Designing a minibinder for a bacterial RimI-like acetylase

The target is a bacterial ribosomal protein S18 acetylase RimI-like enzyme, with this sequence: MNLLKFIIYERIEKKMQIRKFTSNDIPSMRSIWNEIVKEGNAFPQETEFENDEEAFQFFKNQTYTAVAEEKGIILGLYILHPNNIGRCSSIANASYAVLQKHRGKGIGEKLVQDSLRQGTLQGFHILQFNAVVKSNIGAIHLYQKLGFKTLGEIPKCYRQKDGTFENLLLFFHEL

The starting design, an 81-residue minibinder, is: MSGGILQLPLAPDLPADINLSPVDFDDPEGAYRAEALDERTGDTWHATLRRKGDIWTIVIWREGSTERHVFRRTNAEMRAA

Co-folded model of the target and the binder:
Amino acid sequence: MNLLKFIIYERIEKKMQIRKFTSNDIPSMRSIWNEIVKEGNAFPQETEFENDEEAFQFFKNQTYTAVAEEKGIILGLYILHPNNIGRCSSIANASYAVLQKHRGKGIGEKLVQDSLRQGTLQGFHILQFNAVVKSNIGAIHLYQKLGFKTLGEIPKCYRQKDGTFENLLLFFHEL
Amino acid sequence: MSGGILQLPLAPDLPADINLSPVDFDDPEGAYRAEALDERTGDTWHATLRRKGDIWTIVIWREGSTERHVFRRTNAEMRAA
Repeated sequence: MNLLKFIIYERIEKKMQIRKFTSNDIPSMRSIWNEIVKEGNAFPQETEFENDEEAFQFFKNQTYTAVAEEKGIILGLYILHPNNIGRCSSIANASYAVLQKHRGKGIGEKLVQDSLRQGTLQGFHILQFNAVVKSNIGAIHLYQKLGFKTLGEIPKCYRQKDGTFENLLLFFHEL
Repeated sequence: MSGGILQLPLAPDLPADINLSPVDFDDPEGAYRAEALDERTGDTWHATLRRKGDIWTIVIWREGSTERHVFRRTNAEMRAA
């Protein structure tokens, strides 16, 4: 009788990749984003996405939105958008979200590196951060490692969950 | 050659052999793609082999079909093939 002789032609690599988001990613992206909002120590946002459609509209309306994905699992994300309007629209801003359980694995570094690459591809001249909480030592160390330079510090402008205020650092990177 | 042949009863008169020589049995999360040509019909058949823990899941399908043939084997069974 007939016999199917299968030949293995590819080993599926377990390599984390950064790629543009798709609509299938939205439930995971919403969950990751909402967890960071709930932590209340990095994002300025206080309100979580209530449903997947709200999240989809938010992520779709950015200049670029990407995910870190490994073996079909979304580990983190970033958004990229103009920092300001009009004559200042060549300055980009970005936000990065990595679940606490996935931190320390280089995911944040790869997201920031990809956003620098995408910043150039999307036509921006500068990537600027306006709201780096000073107590976020990990993020500050990462940005300095990747060549971001400090623009300055704004005293006591970030309201923490406990009602106390923390300083924000401003960084920029040329593209 | 040290690789074995995994024999699967895909259908009563259509057995499937998979040459496992490329497989790394020490990788706890190994994953592979395979193909076969049915020389009688000209159909292409696809397979994936994916390990999670001690268990390999092998999925086989004919190109264009929604039907999936699923087999499970322990790593020891795969290694012994």

Every structure and every effect described here comes from computational prediction of the binding interface, not from measurement.

Can you work out what I60A does to the binder's recognition of the target? Prediction: recognition looks essentially the same. Ile60, in the binder's fifth strand, rests against target Phe6, which the smaller alanine only grazes. Binder Leu49 gains contact with target Ile8, while binder Leu14 leaves target Asn2 and binder Asn19 loses its backbone hydrogen bond to Phe6. Other binder residues also surround Phe6, which may make this side chain dispensable. The starting design remains the reference, the best design so far and the one that each variant is built on and compared with.

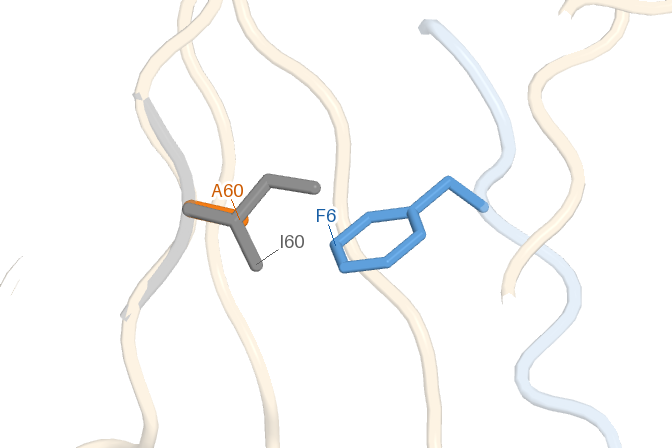
I60A beside target Phe6, with the old side chain in gray, the new one in orange and target residues in blue. Each close-up shows one of several predicted models, with close polar atoms joined by dashes; a bond that most other predictions lack is treated as absent in the text.

Is binding preserved, improved or reduced following A36Q? Prediction: reduced. Ala36, in the binder's third strand, lies against target Leu4 and Phe6, and with glutamine the complex cannot be modelled reliably. A longer, polar side chain probably fits poorly against these hydrophobic residues. Alanine stays.

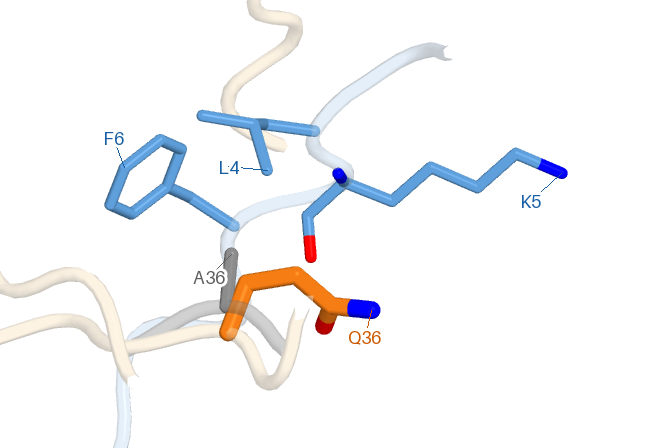
A36Q laid onto the earlier pose, with target Leu4, Lys5 and Phe6.

How, does R40W change binding? Prediction: it leaves binding as is. Arg40, in a binder loop, touches target Asn2, and tryptophan does likewise. Since a charged side chain and an aromatic one serve equally, this contact seems undemanding. The reference is unchanged.

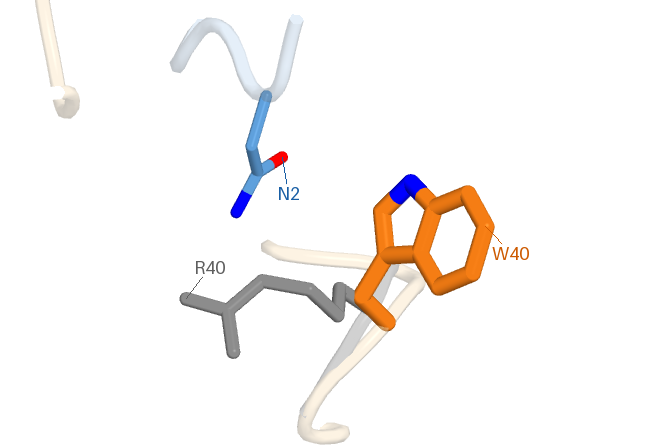
R40W beside target Asn2.

What effect might D17N have on recognition? Prediction: recognition is about the same. In the binder's second strand, both Asp17 and its replacement contact target Leu3 and form backbone hydrogen bonds with Leu4 and Phe6. Such bonds need no side-chain charge, which probably explains the tolerance. The edit is not kept.

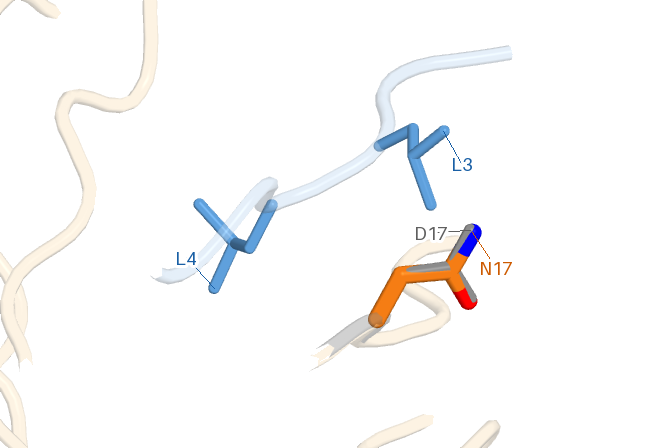
D17N with target Leu3 and Leu4.

Does D13G preserve, improve or reduce binding? Prediction: binding is preserved. Asp13, in a binder loop, only brushes target Met1 and Asn2, and glycine still brushes Asn2. There appears to be little to lose here, and the reference stands.

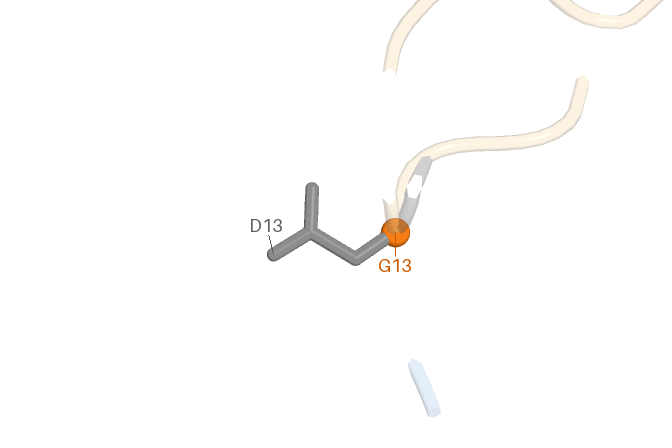
D13G, with no target residue near enough to draw.

Can you say briefly how R33Q changes binding? Prediction: it erodes binding. Arg33, in the binder's third strand, makes backbone hydrogen bonds with target Tyr9 and Glu10, lies against both of them and Ile12, and forms a salt bridge with Glu10. The variant has no dependable pose. Glutamine is shorter and neutral, so the missing charge pair is a likely cause. Arginine is retained.

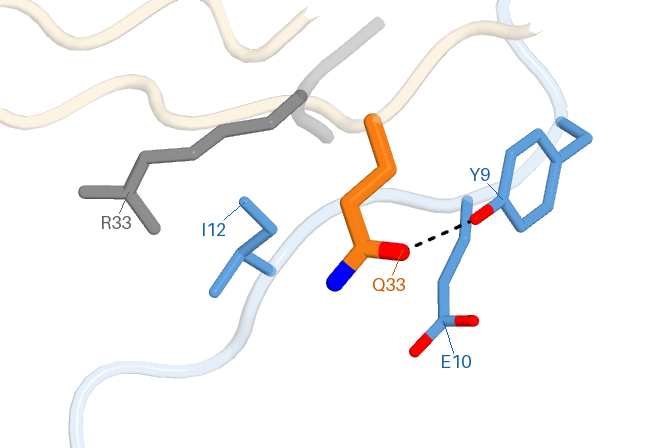
R33Q with target Tyr9, Glu10 and Ile12.

How well does the binder recognise the target after E35D? Prediction: about as well as before. Glu35, also in the binder's third strand, has a backbone hydrogen bond to target Ile7 and leans on Tyr9. Aspartate maintains both, so the extra length of glutamate seems unnecessary. The reference keeps Glu35.

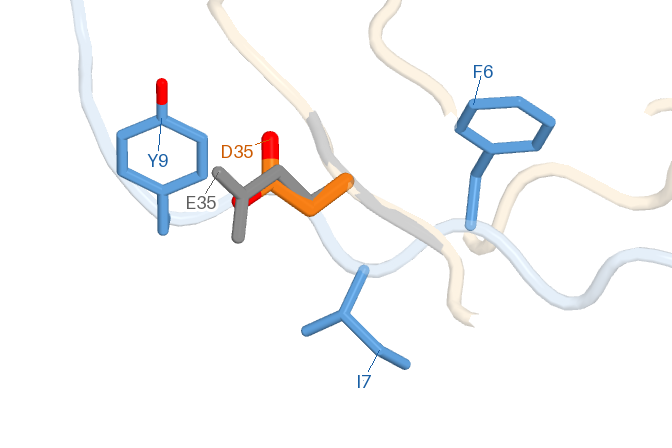
E35D with target Phe6, Ile7 and Tyr9.

Is binding preserved, improved or reduced when P15N, A31M and Y32V come together? Prediction: reduced. In the reference, second-strand Pro15 touches target Leu3 and bonds to the backbone of Leu4. In the binder's third strand, Ala31 meets target Ile12 through both contact and a backbone hydrogen bond, and Tyr32 lies across Ile8 and Arg11. The variant cannot be placed with confidence. Giving up the broad tyrosine ring could matter, but no single edit can be blamed, and none is kept.

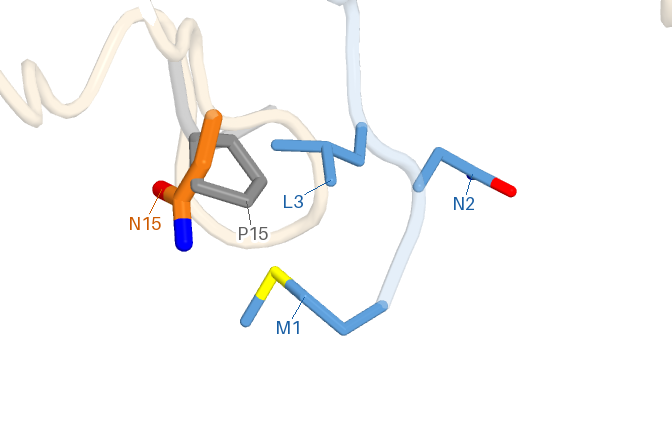
P15N with target Met1, Asn2 and Leu3.

What, in short, does L20E do to binding? Prediction: it erodes binding severely. Leu20, in a binder loop, makes only a glancing contact with target Ile8, yet the variant yields no reliable pose. So faint a contact does not explain the loss. Perhaps a charge is unwelcome near Ile8, or leucine supports the binder's own fold. Leucine stays.

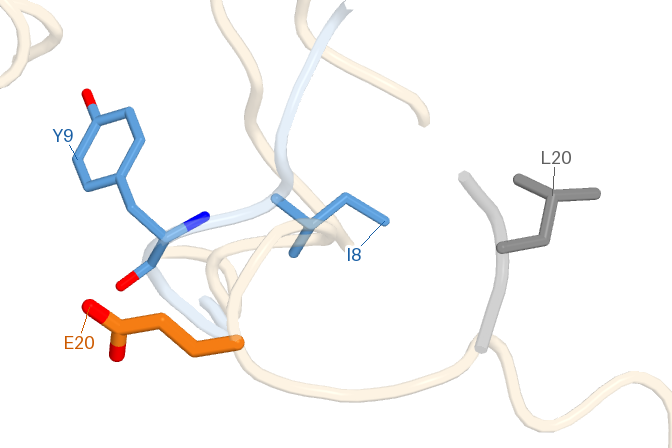
L20E laid onto the earlier pose, with target Ile8 and Tyr9.

Can you work out the joint effect of A16V, A36L and R50Q on recognition? Prediction: recognition suffers. Binder Ala16, in the second strand, touches target Phe6, Ala36 touches Leu4 and Phe6, and fourth-strand Arg50 just reaches target Ile12. No trustworthy pose emerges. Enlarging both alanines may crowd Phe6, which would agree with A36Q, but the edits are not separated. All three are dropped.

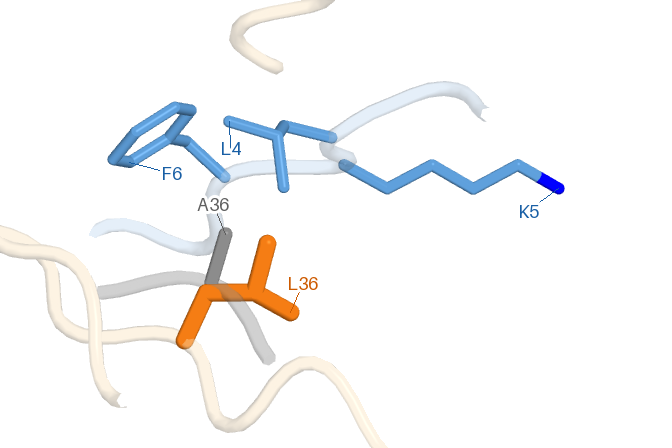
A36L laid onto the earlier pose, with target Leu4, Lys5 and Phe6.

Following G64D, is binding preserved, improved or reduced? Prediction: greatly improved. Gly64, in a binder loop, has no consistent contact with the target. Aspartate reaches a target helix, settling against Phe56 and forming a salt bridge with Lys60. Elsewhere, binder Arg33 and Arg50 both gain salt bridges to target Glu69, although Arg33 also comes near the like charge of target Arg19. Engaging a surface beyond the paired strands plausibly steadies the whole complex. This variant becomes the reference.

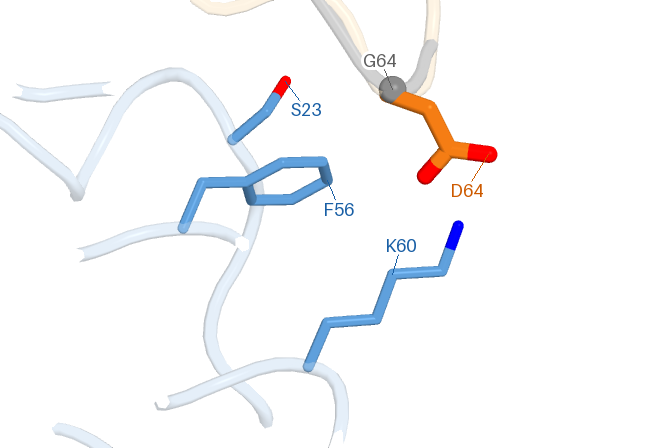
G64D with target Ser23, Phe56 and Lys60.

How, briefly, does D27E change binding? Prediction: it erodes binding sharply. Asp27, in a binder loop, forms salt bridges with target Arg11 and Lys14, whereas the glutamate variant has no convincing pose. The charge is the same, so geometry is the likely issue: one more methylene may misplace the carboxylate or disturb the loop. Aspartate is retained.

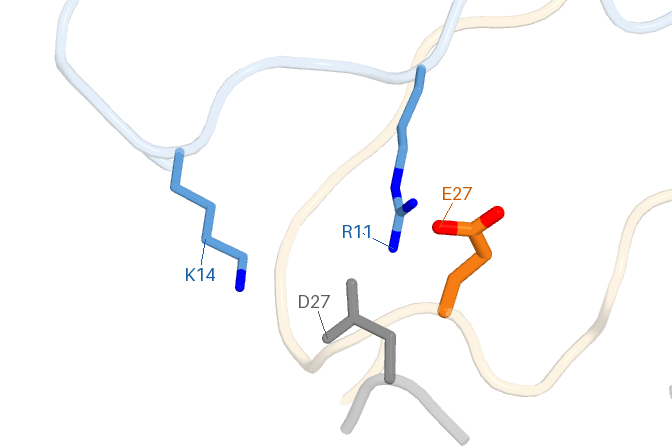
D27E laid onto the earlier pose, with target Arg11 and Lys14.

What might I18M do to recognition? Prediction: recognition improves. Ile18, in the binder's second strand, sits against target Phe6 and Ile8, and methionine has the same partners, while binder Ala36 loses a contact with target Lys5. The contacts alone do not account for the gain, though a flexible, unbranched side chain may fit this hydrophobic surface more comfortably. Met18 joins Asp64 in the new reference.

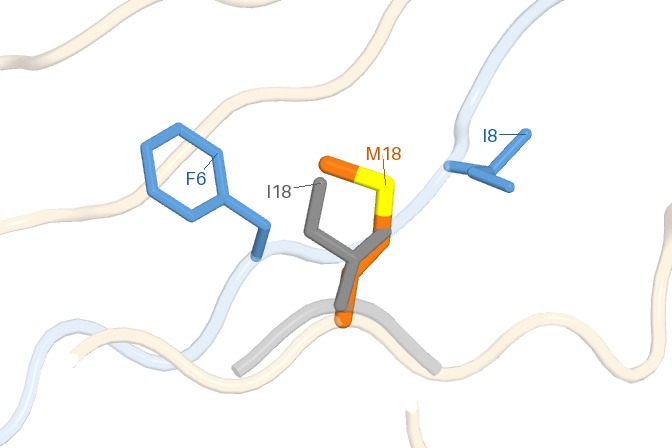
I18M with target Phe6 and Ile8.

Does E35M leave binding preserved, improved or reduced? Prediction: greatly reduced. Like glutamate, methionine at binder position 35 bonds to the backbone of target Ile7 and rests on Tyr9. The edit removes a negative charge, but with the contacts unchanged the cause of the loss is unclear. The reference holds.

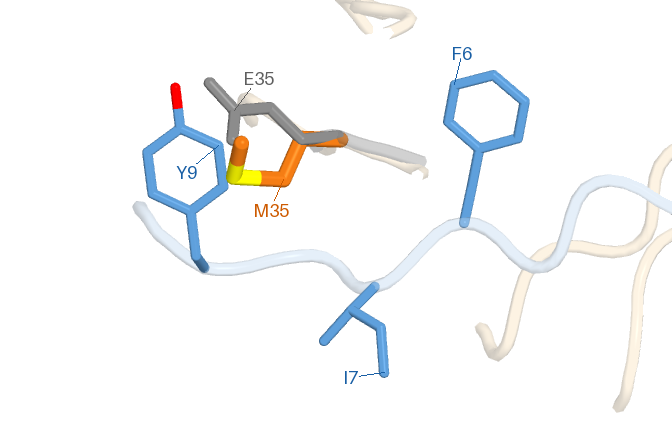
E35M with target Phe6, Ile7 and Tyr9.

Can you sum up how V23M changes binding? Prediction: it weakens binding. Val23, in a binder loop, skims target Ile8, while methionine finds no lasting partner, and binder Leu14 loses touch with target Asn2. These small changes explain little, though compact valine may help shape the loop. Valine stays.

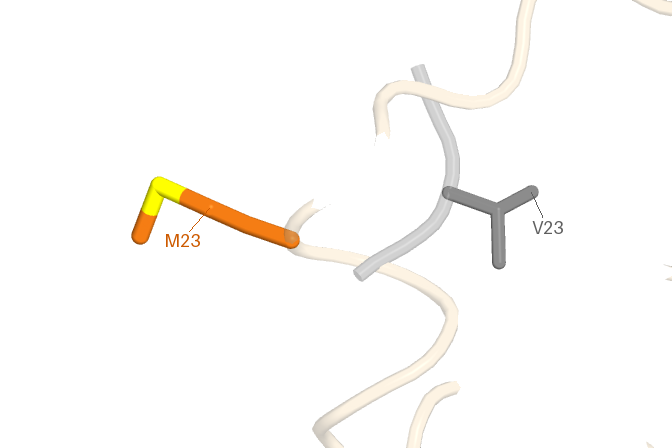
V23M, with no target residue near enough to draw.

How does recognition respond to P15K? Prediction: recognition suffers. In the current reference, binder Pro15 lies along target Met1, Asn2 and Leu3 and bonds to the backbone of Leu4. Lysine keeps the Met1 contact and the Leu4 bond but no longer rests against Asn2 or Leu3. Binder Lys15 and Asp13 both gain backbone hydrogen bonds to Asn2, while binder Asp38 loses its hydrogen bond to that residue. The rigid proline ring seems to be worth more than the added bonds, and it is retained.

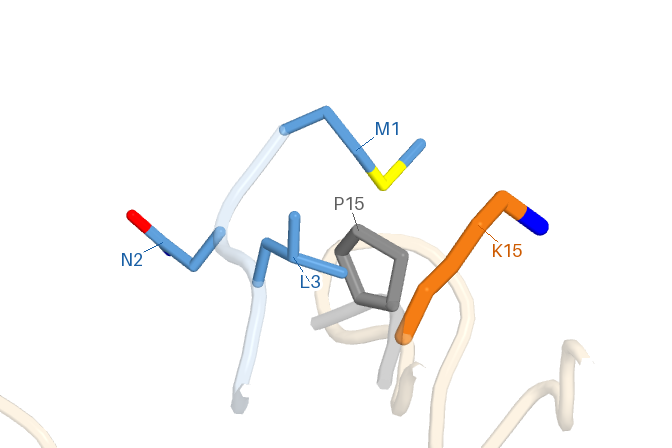
P15K with target Met1, Asn2 and Leu3.

Is binding preserved, improved or reduced by P15Q, E35M and V59T together? Prediction: greatly reduced. Binder Gln15 keeps the Leu3 contact and bonds to the backbones of target Asn2 and Leu4, but loses proline's close fit against Met1 and Asn2. Binder Met35 retains the Ile7 and Tyr9 contacts, and fifth-strand Thr59, like valine, hardly reaches target Asn24. Binder Asp13 and Arg40 gain hydrogen bonds to Asn2, Asp38 loses its own, and binder Trp61 leaves target Thr22. Both E35M and a replacement of Pro15 are unfavorable alone on this reference, so either may contribute. None of the edits is kept.

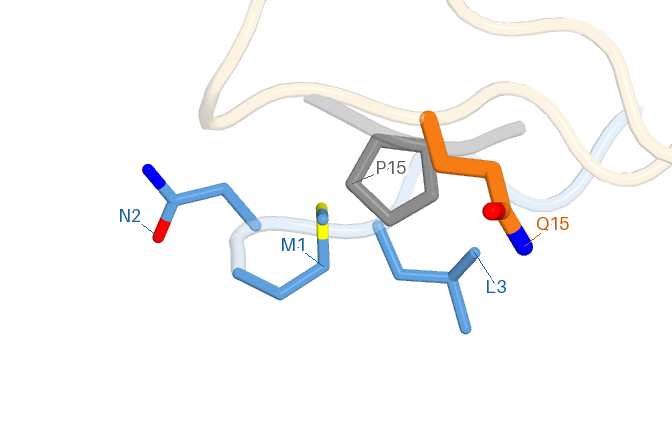
P15Q with target Met1, Asn2 and Leu3.

How do N19D, E35M and T66L together change binding? Prediction: they boost binding. Binder Asp19, in the second strand, keeps asparagine's backbone hydrogen bond to target Phe6, and Met35 again keeps the Ile7 and Tyr9 contacts. In a binder loop, Thr66 touches target Ile26 and Phe56, and leucine adds Asp52 and Glu53. Binder Leu14 loses contact with target Asn2. A larger hydrophobic side chain on this helical patch is an appealing explanation, but T66L is never tested alone. Notice that E35M, so costly by itself, is accommodated here, suggesting that its effect depends on context. All three edits are carried forward.

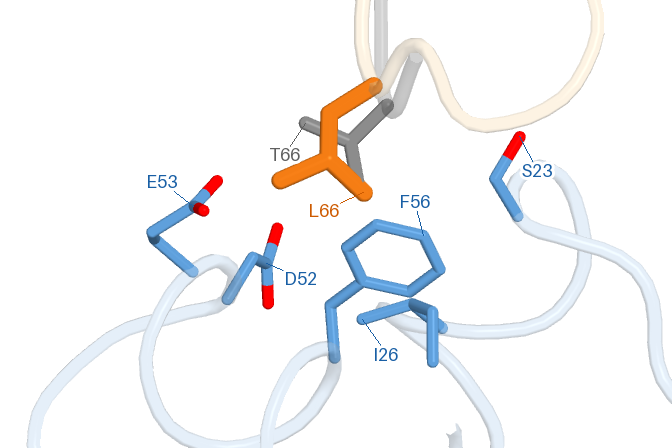
T66L with target Ser23, Ile26, Asp52, Glu53 and Phe56.

The best design overall therefore carries I18M, N19D, E35M, G64D and T66L. It has a confidently modelled interface and is predicted to bind far better than the starting design.

Its sequence is: MSGGILQLPLAPDLPADMDLSPVDFDDPEGAYRAMALDERTGDTWHATLRRKGDIWTIVIWREDSLERHVFRRTNAEMRAA

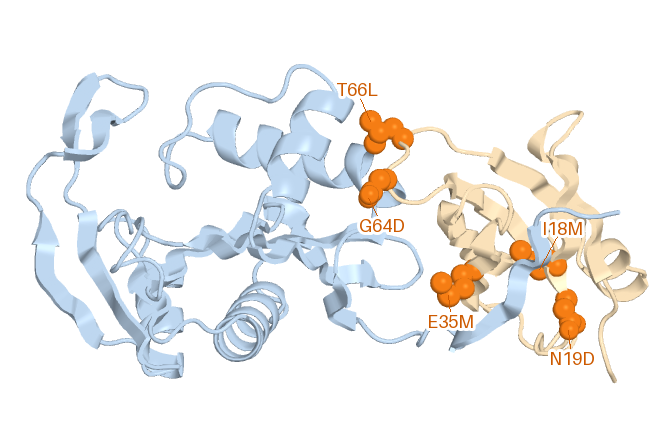
The final complex, with the target in pale blue, the binder in pale orange and the side chains that differ from the start as orange spheres.

So what does this target want from a binder? The predictions favor backbone pairing along the target stretch from Leu4 to Ile12, supplied by binder residues 15, 17 and 19 in one strand and 31, 33 and 35 in another. They favor a nonpolar surface against target Leu4, Phe6 and Ile8, including methionine at binder position 18 and a small alanine at 36, along with proline at 15. Binder Tyr32 and Trp45 also cover these target residues, though neither is tested alone.

Around that core, the predictions favor well-placed charges: aspartate at binder position 27 for target Arg11 and Lys14, and arginine at 33 for target Glu10 and Glu69. They also favor a loop that reaches the target's helices, with Asp64 and, less certainly, Leu66 against target Phe56. Asp64 gives the largest predicted gain, although its salt bridge to Lys60 is absent from the final model.

The predictions argue against enlarging binder Ala36, lengthening Asp27, neutralizing Arg33 or replacing Pro15. They also discourage glutamate at 20 and methionine at 23, even though those positions scarcely meet the target. Binder positions 13, 17, 40 and 60 tolerate the edits tried, while methionine at 35 fares well only in the company of Asp19 and Leu66.